The target is an acyltransferase from Bacteroidota, possibly a single domain of it: MFVTRLKQIYCKLELLFLTYKISKIAILKGANIVFSRSTSILLKNGAQKENLVIEDNCKIHGRIILSNEGKIFFGKYTHIGPSTIIGALNRIYIGEYTTIAPNVRIMDNNNHPVNPVDRYKMSLSPHNAPYRQWYYSESASIYIGKNVWIGEYARICKGVTIGDNSIVAANSIVTRNVPSGCIVAGNPAKVVKEHIENIPQRIE

The starting binder is a nanobody, numbered sequentially along its chain: EVQLVESGGGLVQAGGSLRLFCAASGFTIRNDVMAWLRQAPGKRREWVALIWDGGRAFYADSVKDRFTISRDNAKNTVSLQMNSLKPEDTAIYFCARKDAAEYDLWGQGTQVTVSS

Predicted starting complex, target first:
Amino acid sequence: MFVTRLKQIYCKLELLFLTYKISKIAILKGANIVFSRSTSILLKNGAQKENLVIEDNCKIHGRIILSNEGKIFFGKYTHIGPSTIIGALNRIYIGEYTTIAPNVRIMDNNNHPVNPVDRYKMSLSPHNAPYRQWYYSESASIYIGKNVWIGEYARICKGVTIGDNSIVAANSIVTRNVPSGCIVAGNPAKVVKEHIENIPQRIE
Amino acid sequence: EVQLVESGGGLVQAGGSLRLFCAASGFTIRNDVMAWLRQAPGKRREWVALIWDGGRAFYADSVKDRFTISRDNAKNTVSLQMNSLKPEDTAIYFCARKDAAEYDLWGQGTQVTVSS
Repeated sequence: MFVTRLKQIYCKLELLFLTYKISKIAILKGANIVFSRSTSILLKNGAQKENLVIEDNCKIHGRIILSNEGKIFFGKYTHIGPSTIIGALNRIYIGEYTTIAPNVRIMDNNNHPVNPVDRYKMSLSPHNAPYRQWYYSESASIYIGKNVWIGEYARICKGVTIGDNSIVAANSIVTRNVPSGCIVAGNPAKVVKEHIENIPQRIE
Repeated sequence: EVQLVESGGGLVQAGGSLRLFCAASGFTIRNDVMAWLRQAPGKRREWVALIWDGGRAFYADSVKDRFTISRDNAKNTVSLQMNSLKPEDTAIYFCARKDAAEYDLWGQGTQVTVSS
């Protein structure tokens, strides 16, 4: 009983210290923001803490990477599952009440350039050359609406907008915009159900 | 047959206001992300604002709090209210449909000129 309570106190202090450390590399707006040992935040290539904004009641258990001028916004009550990677070179906006399952990939860039000449230059360059950085790849901002559900192992490609209340089914590859109130599935993802607000409620 | 047509451009003094309209024909904008872009003389075309199918809007930093994008799905139109105009807002303004990273439909543009 006494040993169990000391362990609980130690665990709470460890989590408070983790939150303090994260507050030095992100803007935490509000209360009840939860991190865990599965949380990883990396600011690289000049990215600033002001570029990462997390609102109240978020639960962030995934990996967050900002590069250069990349910006990420997490609206209130968002949940990011473990092993999910969210990487911004441009901007990724995630609306309030959105749930992102584990092992999702949300990348607003191509990692490497599409043009074949650029890829030759990248490969022929010295190891310390910067050409493998995201900066030299195509990018376009991602906008995810409010109350969206992104299933496990989905990938959201650069430039995509996902409308409010929509669902991305597990294992889907989203290369086109998703309208509000839809379920999309597949690779490439297609709309498989519309007007999901018309499905009967299950919670009183 | 599928087209976007902009209107409402013109000459305005600095500090003034102007409202642009974009009418879509041959398709309904109801499920589309719509955007405004602009191209100043000698410069590359740049994004100004976008609006989701549900009405949520996002703006470039240079126009935030001065411009407002809106949509009217019943009239099949998108509009851009431009307040507190500056000479650097002088450009041809284009309405476009955005699908992921691509703009797959463009209007012909409307000229906005802001004098000092």

All structures here are generated by a model, and the effects on binding are predicted from them rather than measured.

With valine in place of the binder's Ala100, is binding increased, decreased or unchanged? Sharply decreased, by prediction. In CDR3, Ala100 rests against the target's Val160 and Arg176, while its backbone hydrogen-bonds to target Asn177. With valine, the model finds no convincing way to dock the binder. A branched side chain probably crowds a spot that suits a methyl group, so the starting design remains the baseline.

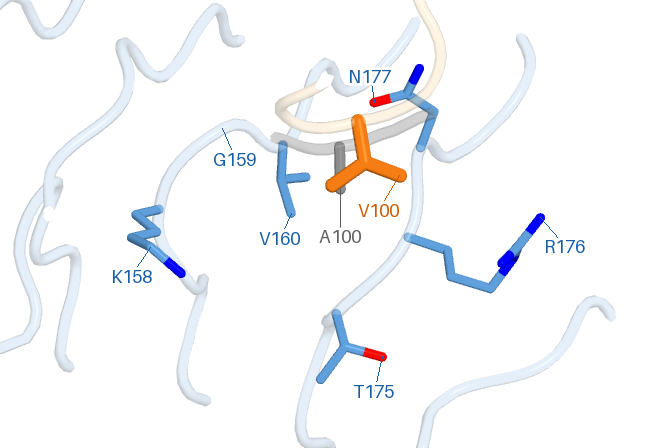
Valine (orange) in place of Ala100 (gray), with target residues in blue, including Val160, Arg176 and Asn177. Each close-up shows one of several predicted models, with close polar atoms joined by dashes; only those that persist from model to model count as bonds in the text.

Is asparagine in place of Asp53 favourable or unfavourable for binding? Neither; it looks neutral in the prediction. This CDR2 aspartate hydrogen-bonds to both the side chain and backbone of the target's Ser180, whereas asparagine only grazes that serine. The contacts do not explain why the loss costs so little. The baseline keeps aspartate.

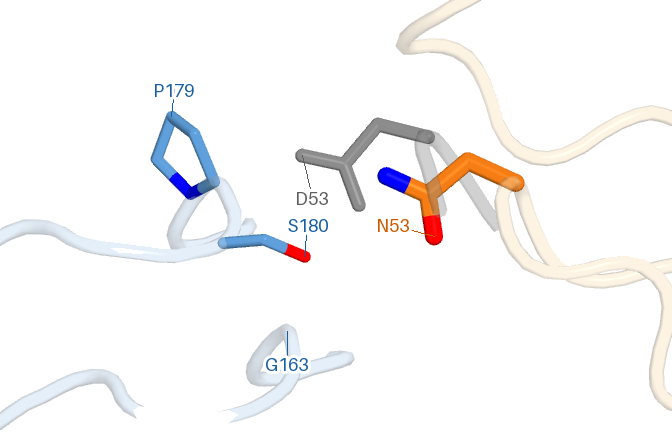
Asparagine in place of Asp53, beside target Pro179 and Ser180.

Does tyrosine in place of Asp99 make this a better binder? No, it is predicted to be a far worse one. Asp99, in CDR3, lies against the target's Arg176, forms a salt bridge with it and hydrogen-bonds to the backbone of target Asn177. The variant cannot be placed reliably and is dropped. Tyrosine removes the charge and adds a large ring, and this variant alone cannot tell us which matters.

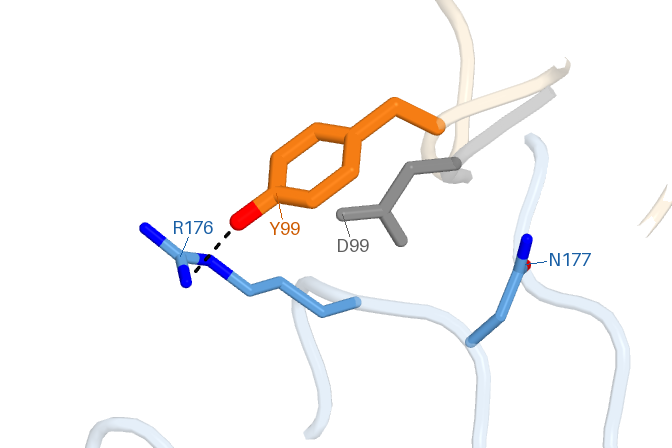
Tyrosine in place of Asp99, beside target Arg176 and Asn177.

If we put asparagine in place of Trp52, leucine in place of Phe58, glycine in place of Asp99 and threonine in place of Ala101, does the binder hold on any differently? Yes, it is expected to lose much of its hold. In CDR2, Trp52 covers the target's Tyr143, Ile144, Gly145 and Thr161, and Phe58 meets target Tyr93 and Tyr143. In CDR3, Asp99 pairs with target Arg176 and Ala101 touches target Lys158. No dependable complex emerges once all four change, so we cannot blame any one mutation, and none is kept.

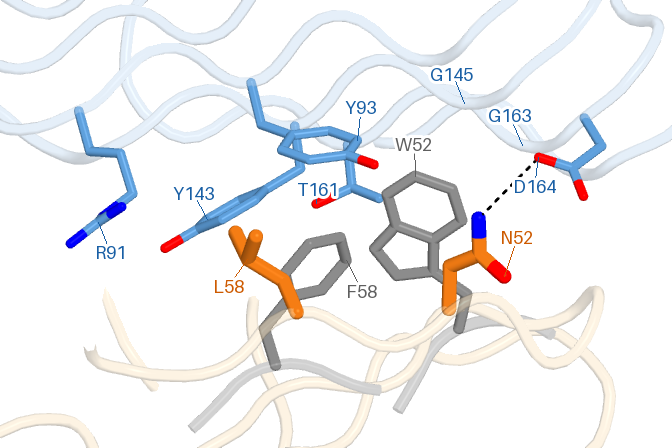
Asparagine in place of Trp52 and leucine in place of Phe58, near target Tyr93, Tyr143 and Thr161.

Weaker or stronger: the binder with leucine in place of Arg56 and glycine in place of Phe58? Much weaker, the model predicts. Arg56, in CDR2, hydrogen-bonds to the target's Tyr93 and forms a salt bridge with target Asp164, though it also presses against the like-charged target Lys146. Leucine cannot make those polar bonds, and glycine leaves no side chain to meet the target's tyrosines. Either loss could explain why the variant has no clear docking position. The baseline stands.

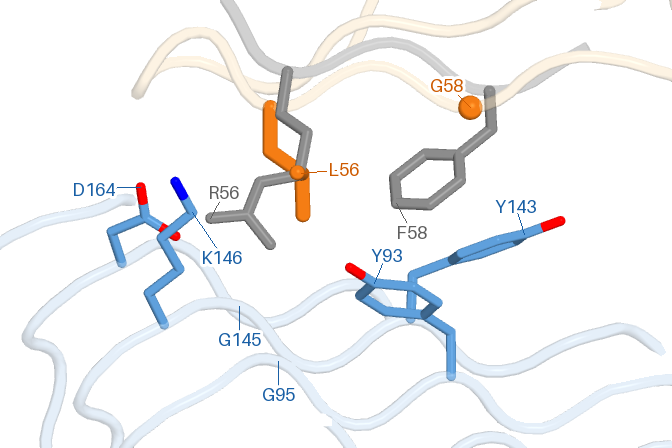
Leucine in place of Arg56 and glycine in place of Phe58, near target Tyr93, Tyr143, Lys146 and Asp164.

With tyrosine in place of Gly54, does the binder bind more or less avidly? Less avidly, the prediction suggests. This CDR2 glycine only brushes the target's Ser180, so there is little contact to lose, yet the tyrosine variant's placement is uncertain. A large, rigid ring may be hard to fit here. It is not adopted.

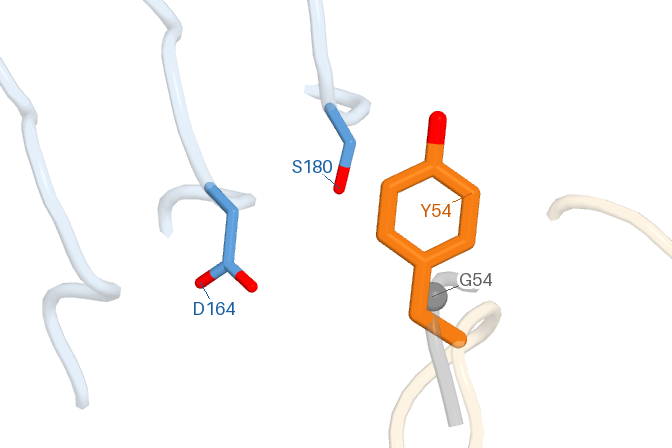
Tyrosine in place of Gly54, near target Asp164 and Ser180.

How would you classify binding with leucine in place of Ala100: increased, decreased or unchanged? Greatly decreased, as computed. Leucine branches farther from the backbone than valine does, but it too leaves the model without a credible complex. Alanine's close fit against the target's Val160 and Arg176 seems to leave little spare room, and alanine stays.

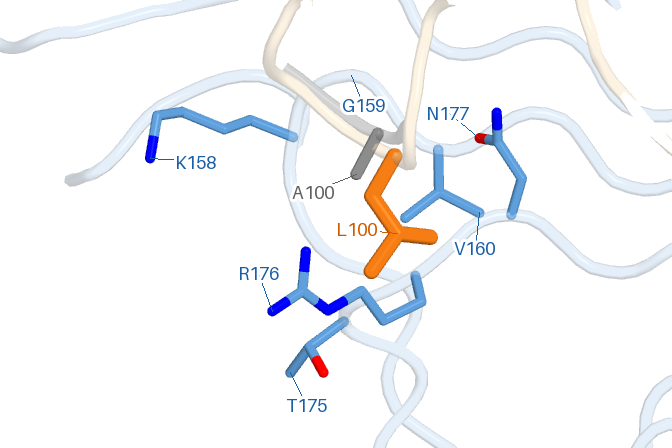
Leucine in place of Ala100, laid onto the baseline's pose near target Val160, Arg176 and Asn177.

Would you call glutamine in place of Ala101 favourable or unfavourable? Strongly unfavourable for predicted binding. Ala101 sits against the target's Lys158. Glutamine could in principle accept a hydrogen bond from a lysine, but the variant never settles into a trustworthy arrangement. This neighbouring CDR3 position may also be short of space, and the baseline is unchanged.

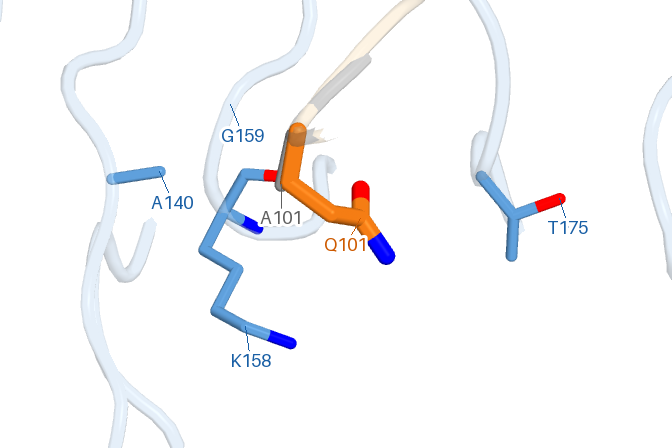
Glutamine in place of Ala101, near target Ala140, Lys158 and Gly159.

Does glutamine in place of Ala100 give us a better binder? No, a much worse one in the model. Alanine's contacts with the target's Val160, Arg176 and Asn177 again give way to an unresolved complex, so the mutation is discarded. A flexible polar side chain fares like the two hydrophobic ones, which points to size as the likely problem.

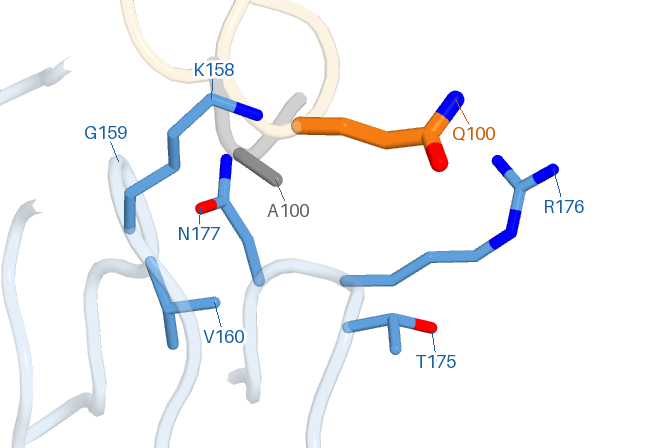
Glutamine in place of Ala100, near target Val160, Arg176 and Asn177.

If we swap in glutamine in place of Gly54, does the binder grip the target any differently? Yes, it is predicted to hold on better. Where glycine scarcely reaches the target's Ser180, glutamine lies against it. A slim, polar side chain plausibly suits this hydroxyl-bearing spot better than tyrosine's ring. This variant becomes the baseline.

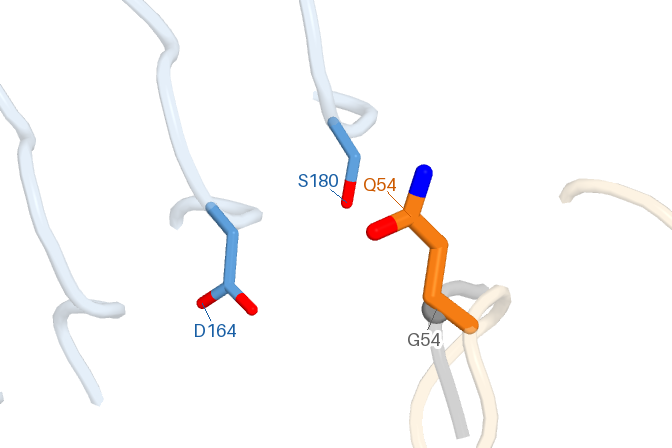
Glutamine in place of Gly54, near target Asp164 and Ser180.

Is the binder weaker or stronger with threonine in place of Gln54? Stronger, according to the model. Threonine gives up glutamine's packing and only skims the target's Asp164 and Ser180, while the binder's Trp52 loses contact with target Ile144. These changes do not account for the gain, though they suggest that pressing on Ser180 from here is unnecessary. Threonine is carried forward.

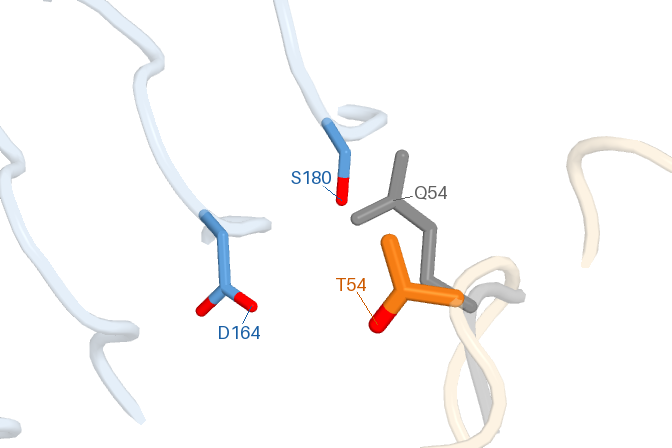
Threonine in place of Gln54, near target Asp164 and Ser180.

After we put glutamine in place of Asn31, lysine in place of Arg56, lysine in place of Phe58 and leucine in place of Ala101, is binding more or less avid? Far less avid, by prediction. Asn31, in CDR1, hardly meets the target's Pro179, but the others have firmer roles: Arg56 bonds to target Tyr93 and Asp164, Phe58 lies on target Tyr93 and Tyr143, and Ala101 on target Lys158. The model cannot dock the variant with any certainty. A charge on the aromatic patch and extra bulk at 101 are both plausible causes, but neither is isolated. The baseline holds.

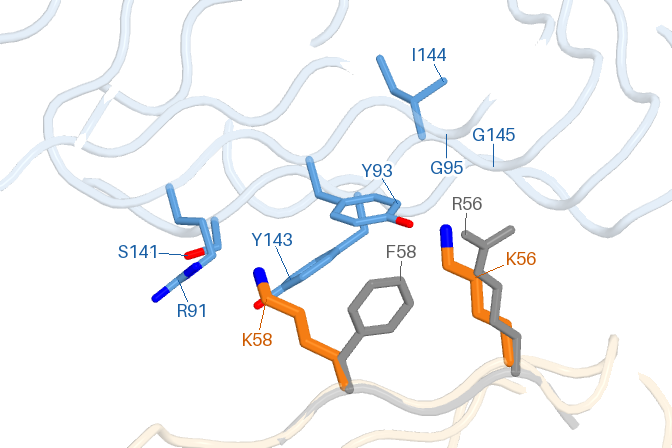
Lysines in place of Arg56 and Phe58, laid onto the baseline's pose near target Arg91, Tyr93 and Tyr143.

With leucine in place of Trp52 and glycine in place of Thr54, is binding increased, decreased or unchanged? Increased, in the prediction. Tryptophan spreads over the target's Tyr143, Gly145, Thr161, Gly163 and Asp164; leucine keeps only Tyr143 and Thr161, and Gly54 makes no lasting contact. The binder's Arg56 also leaves target Lys146 and Asp164 for a salt bridge with target Glu96.

Because glycine restores the original residue, this new baseline differs from the start only by Leu52, so leucine earns the credit for the gain over the start. The smaller side chain may let CDR2 settle more comfortably, with Arg56 clear of a repelling lysine.

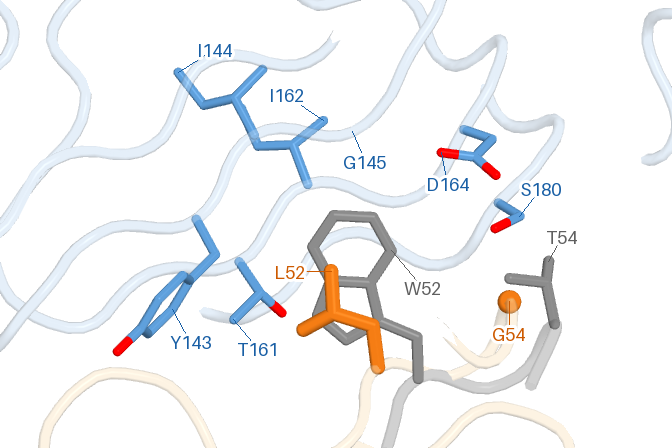
Leucine in place of Trp52 and glycine in place of Thr54, near target Tyr143, Thr161, Asp164 and Ser180.

Taken together, are leucine in place of Ile29, alanine in place of Asp32, threonine in place of Arg56 and tyrosine in place of Phe58 favourable or unfavourable? Favourable, as modelled. Positions 29 and 32, in CDR1, have no steady contact with the target before or after. Thr56 trades arginine's bonds to target Tyr93 and Glu96 for a hydrogen bond to target Asp164. Tyr58 keeps the ring against target Tyr93 and Tyr143, and adds hydrogen bonds to the backbone of target Gly95 and Ile144, as a hydroxyl allows.

The binder's framework Trp47 now also meets target Arg91, Tyr93 and Tyr143. In exchange, Leu52 loses target Tyr143, Asp99 its bond to target Asn177, and Ala100 its contact with target Val160. The new hydrogen bonds are a tempting explanation, but the credit belongs to the set, and all four mutations enter the baseline.

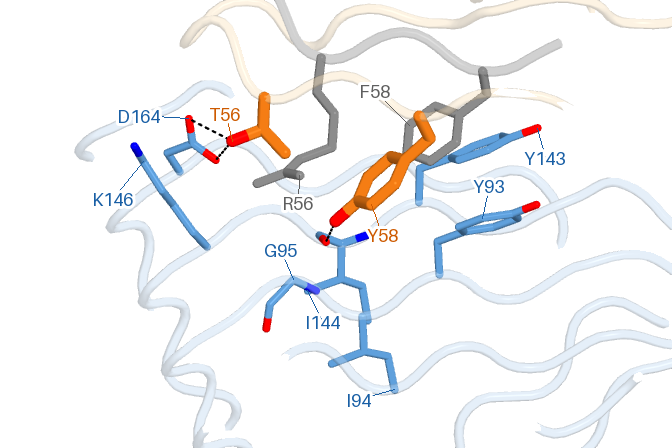
Tyrosine in place of Phe58 and threonine in place of Arg56, near target Tyr93, Gly95, Tyr143, Ile144 and Asp164.

Does serine in place of Lys98 make for a better binder? No, the model expects a far worse one. This CDR3 lysine lies along the target's Tyr143 and Thr161 and hydrogen-bonds to the backbone of target Gly159, while its own backbone bonds to target Asn177. With serine, no reliable complex is found. It is probably too short to supply either the packing or the reach, so lysine stays.

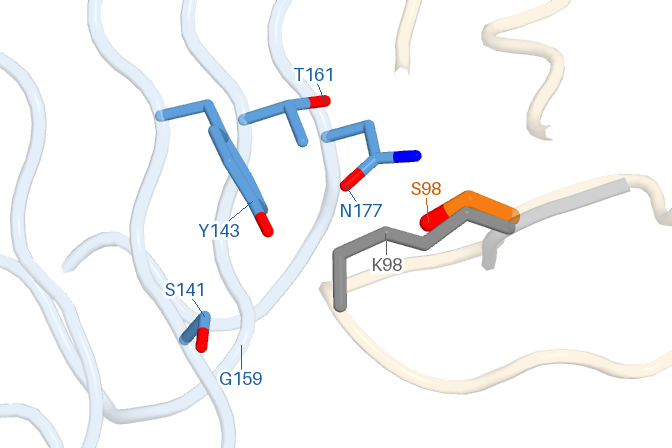
Serine in place of Lys98, laid onto the baseline's pose near target Tyr143, Gly159, Thr161 and Asn177.

If we try alanine in place of Tyr58, does the binder hold on any differently? Yes, its predicted hold weakens. Alanine still touches the target's Tyr93 and Tyr143, but the hydrogen bonds to the backbone of target Gly95 and Ile144 disappear. The binder's Trp47 loses target Tyr93, and a new contact between its Thr56 and target Gly145 evidently does not compensate. Tyrosine is retained, although this variant cannot separate the value of its ring from that of its hydroxyl.

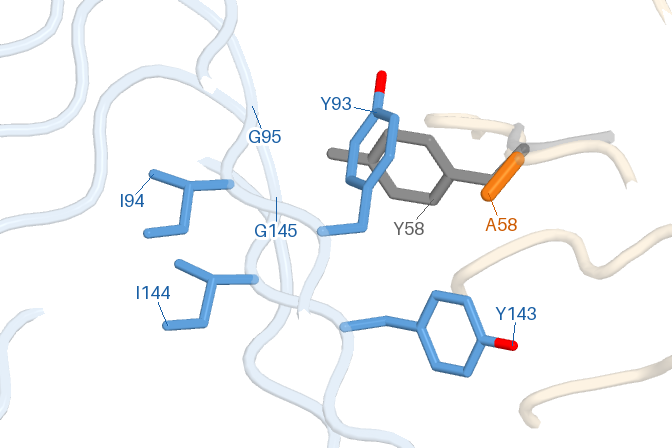
Alanine in place of Tyr58, near target Tyr93, Gly95, Tyr143 and Ile144.

Weaker or stronger: the binder with glycine in place of Asp99? Neither, as far as the model can tell. The salt bridge with the target's Arg176 goes, and glycine only brushes target Gly159 and Asn177. The binder's Ala100 also loses its backbone bond to Asn177, and Ala101 its contact with target Lys158. The salt bridge thus looks dispensable in this baseline, hinting that tyrosine's earlier trouble here came from bulk. Aspartate remains.

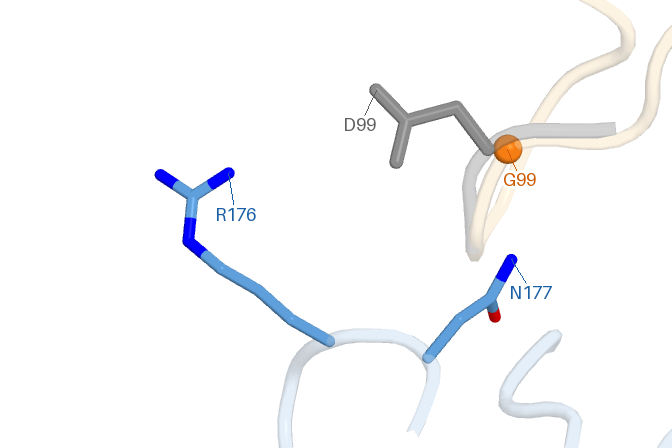
Glycine in place of Asp99, near target Arg176 and Asn177.

With serine in place of Thr56 and isoleucine in place of Lys98, does the binder bind more or less avidly? Much less avidly, the prediction indicates, and the model cannot settle on a position for it. Serine retains a hydroxyl that could bond to the target's Asp164, as threonine does. Isoleucine, however, lacks lysine's reach and cannot donate a side-chain hydrogen bond to target Gly159. Given the result with serine at 98, losing the lysine is the likelier cause, though the pair is not separated. Neither mutation is kept.

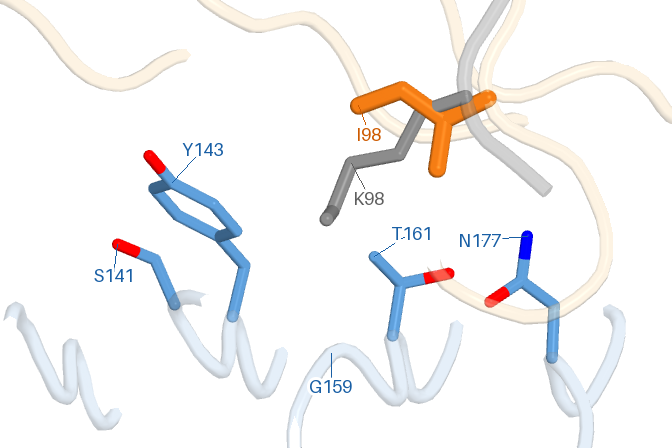
Isoleucine in place of Lys98, laid onto the baseline's pose near target Tyr143, Gly159, Thr161 and Asn177.

The best design overall therefore carries Leu29, Ala32, Leu52, Thr56 and Tyr58. It is predicted to bind far better than the start, with a confidently modelled interface: EVQLVESGGGLVQAGGSLRLFCAASGFTLRNAVMAWLRQAPGKRREWVALILDGGTAYYADSVKDRFTISRDNAKNTVSLQMNSLKPEDTAIYFCARKDAAEYDLWGQGTQVTVSS

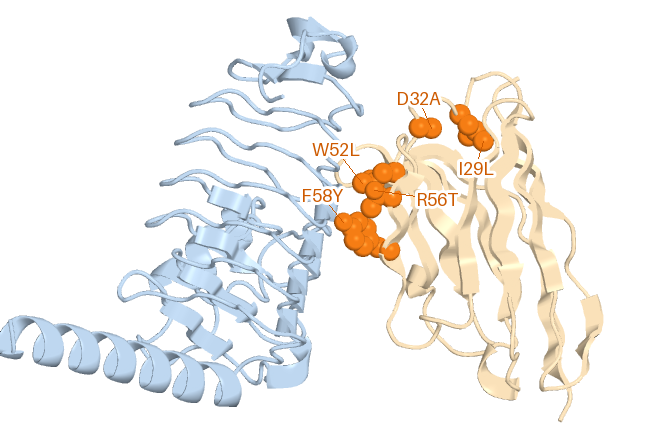
The final complex, with the target pale blue, the binder pale orange and side chains that differ from the start as orange spheres.

So what does this target want from a binder? The predictions favor covering its Tyr93 and Tyr143 with aromatic and hydrophobic side chains, supplied here by the binder's Trp47, Leu50 and Tyr58, with Tyr58 also hydrogen-bonding to the target's backbone. Beside target Thr161, which the binder's Val33 also touches, they prefer leucine to tryptophan at 52. In CDR3, they favor the long, hydrogen-bond-donating Lys98 reaching target Gly159, and small alanines at 100 and 101 next to target Asn177 and Lys158.

Around this core, the binder's Thr56 bonds to target Asp164, and its framework Asp61 pairs with target Lys71, though neither is tested alone. Asp53 and Asp99 each accept a replacement, asparagine and glycine respectively, with little predicted change. The models argue against enlarging positions 100 and 101, putting a bulky ring at 54 or 99, shortening Lys98, or stripping the ring from 58.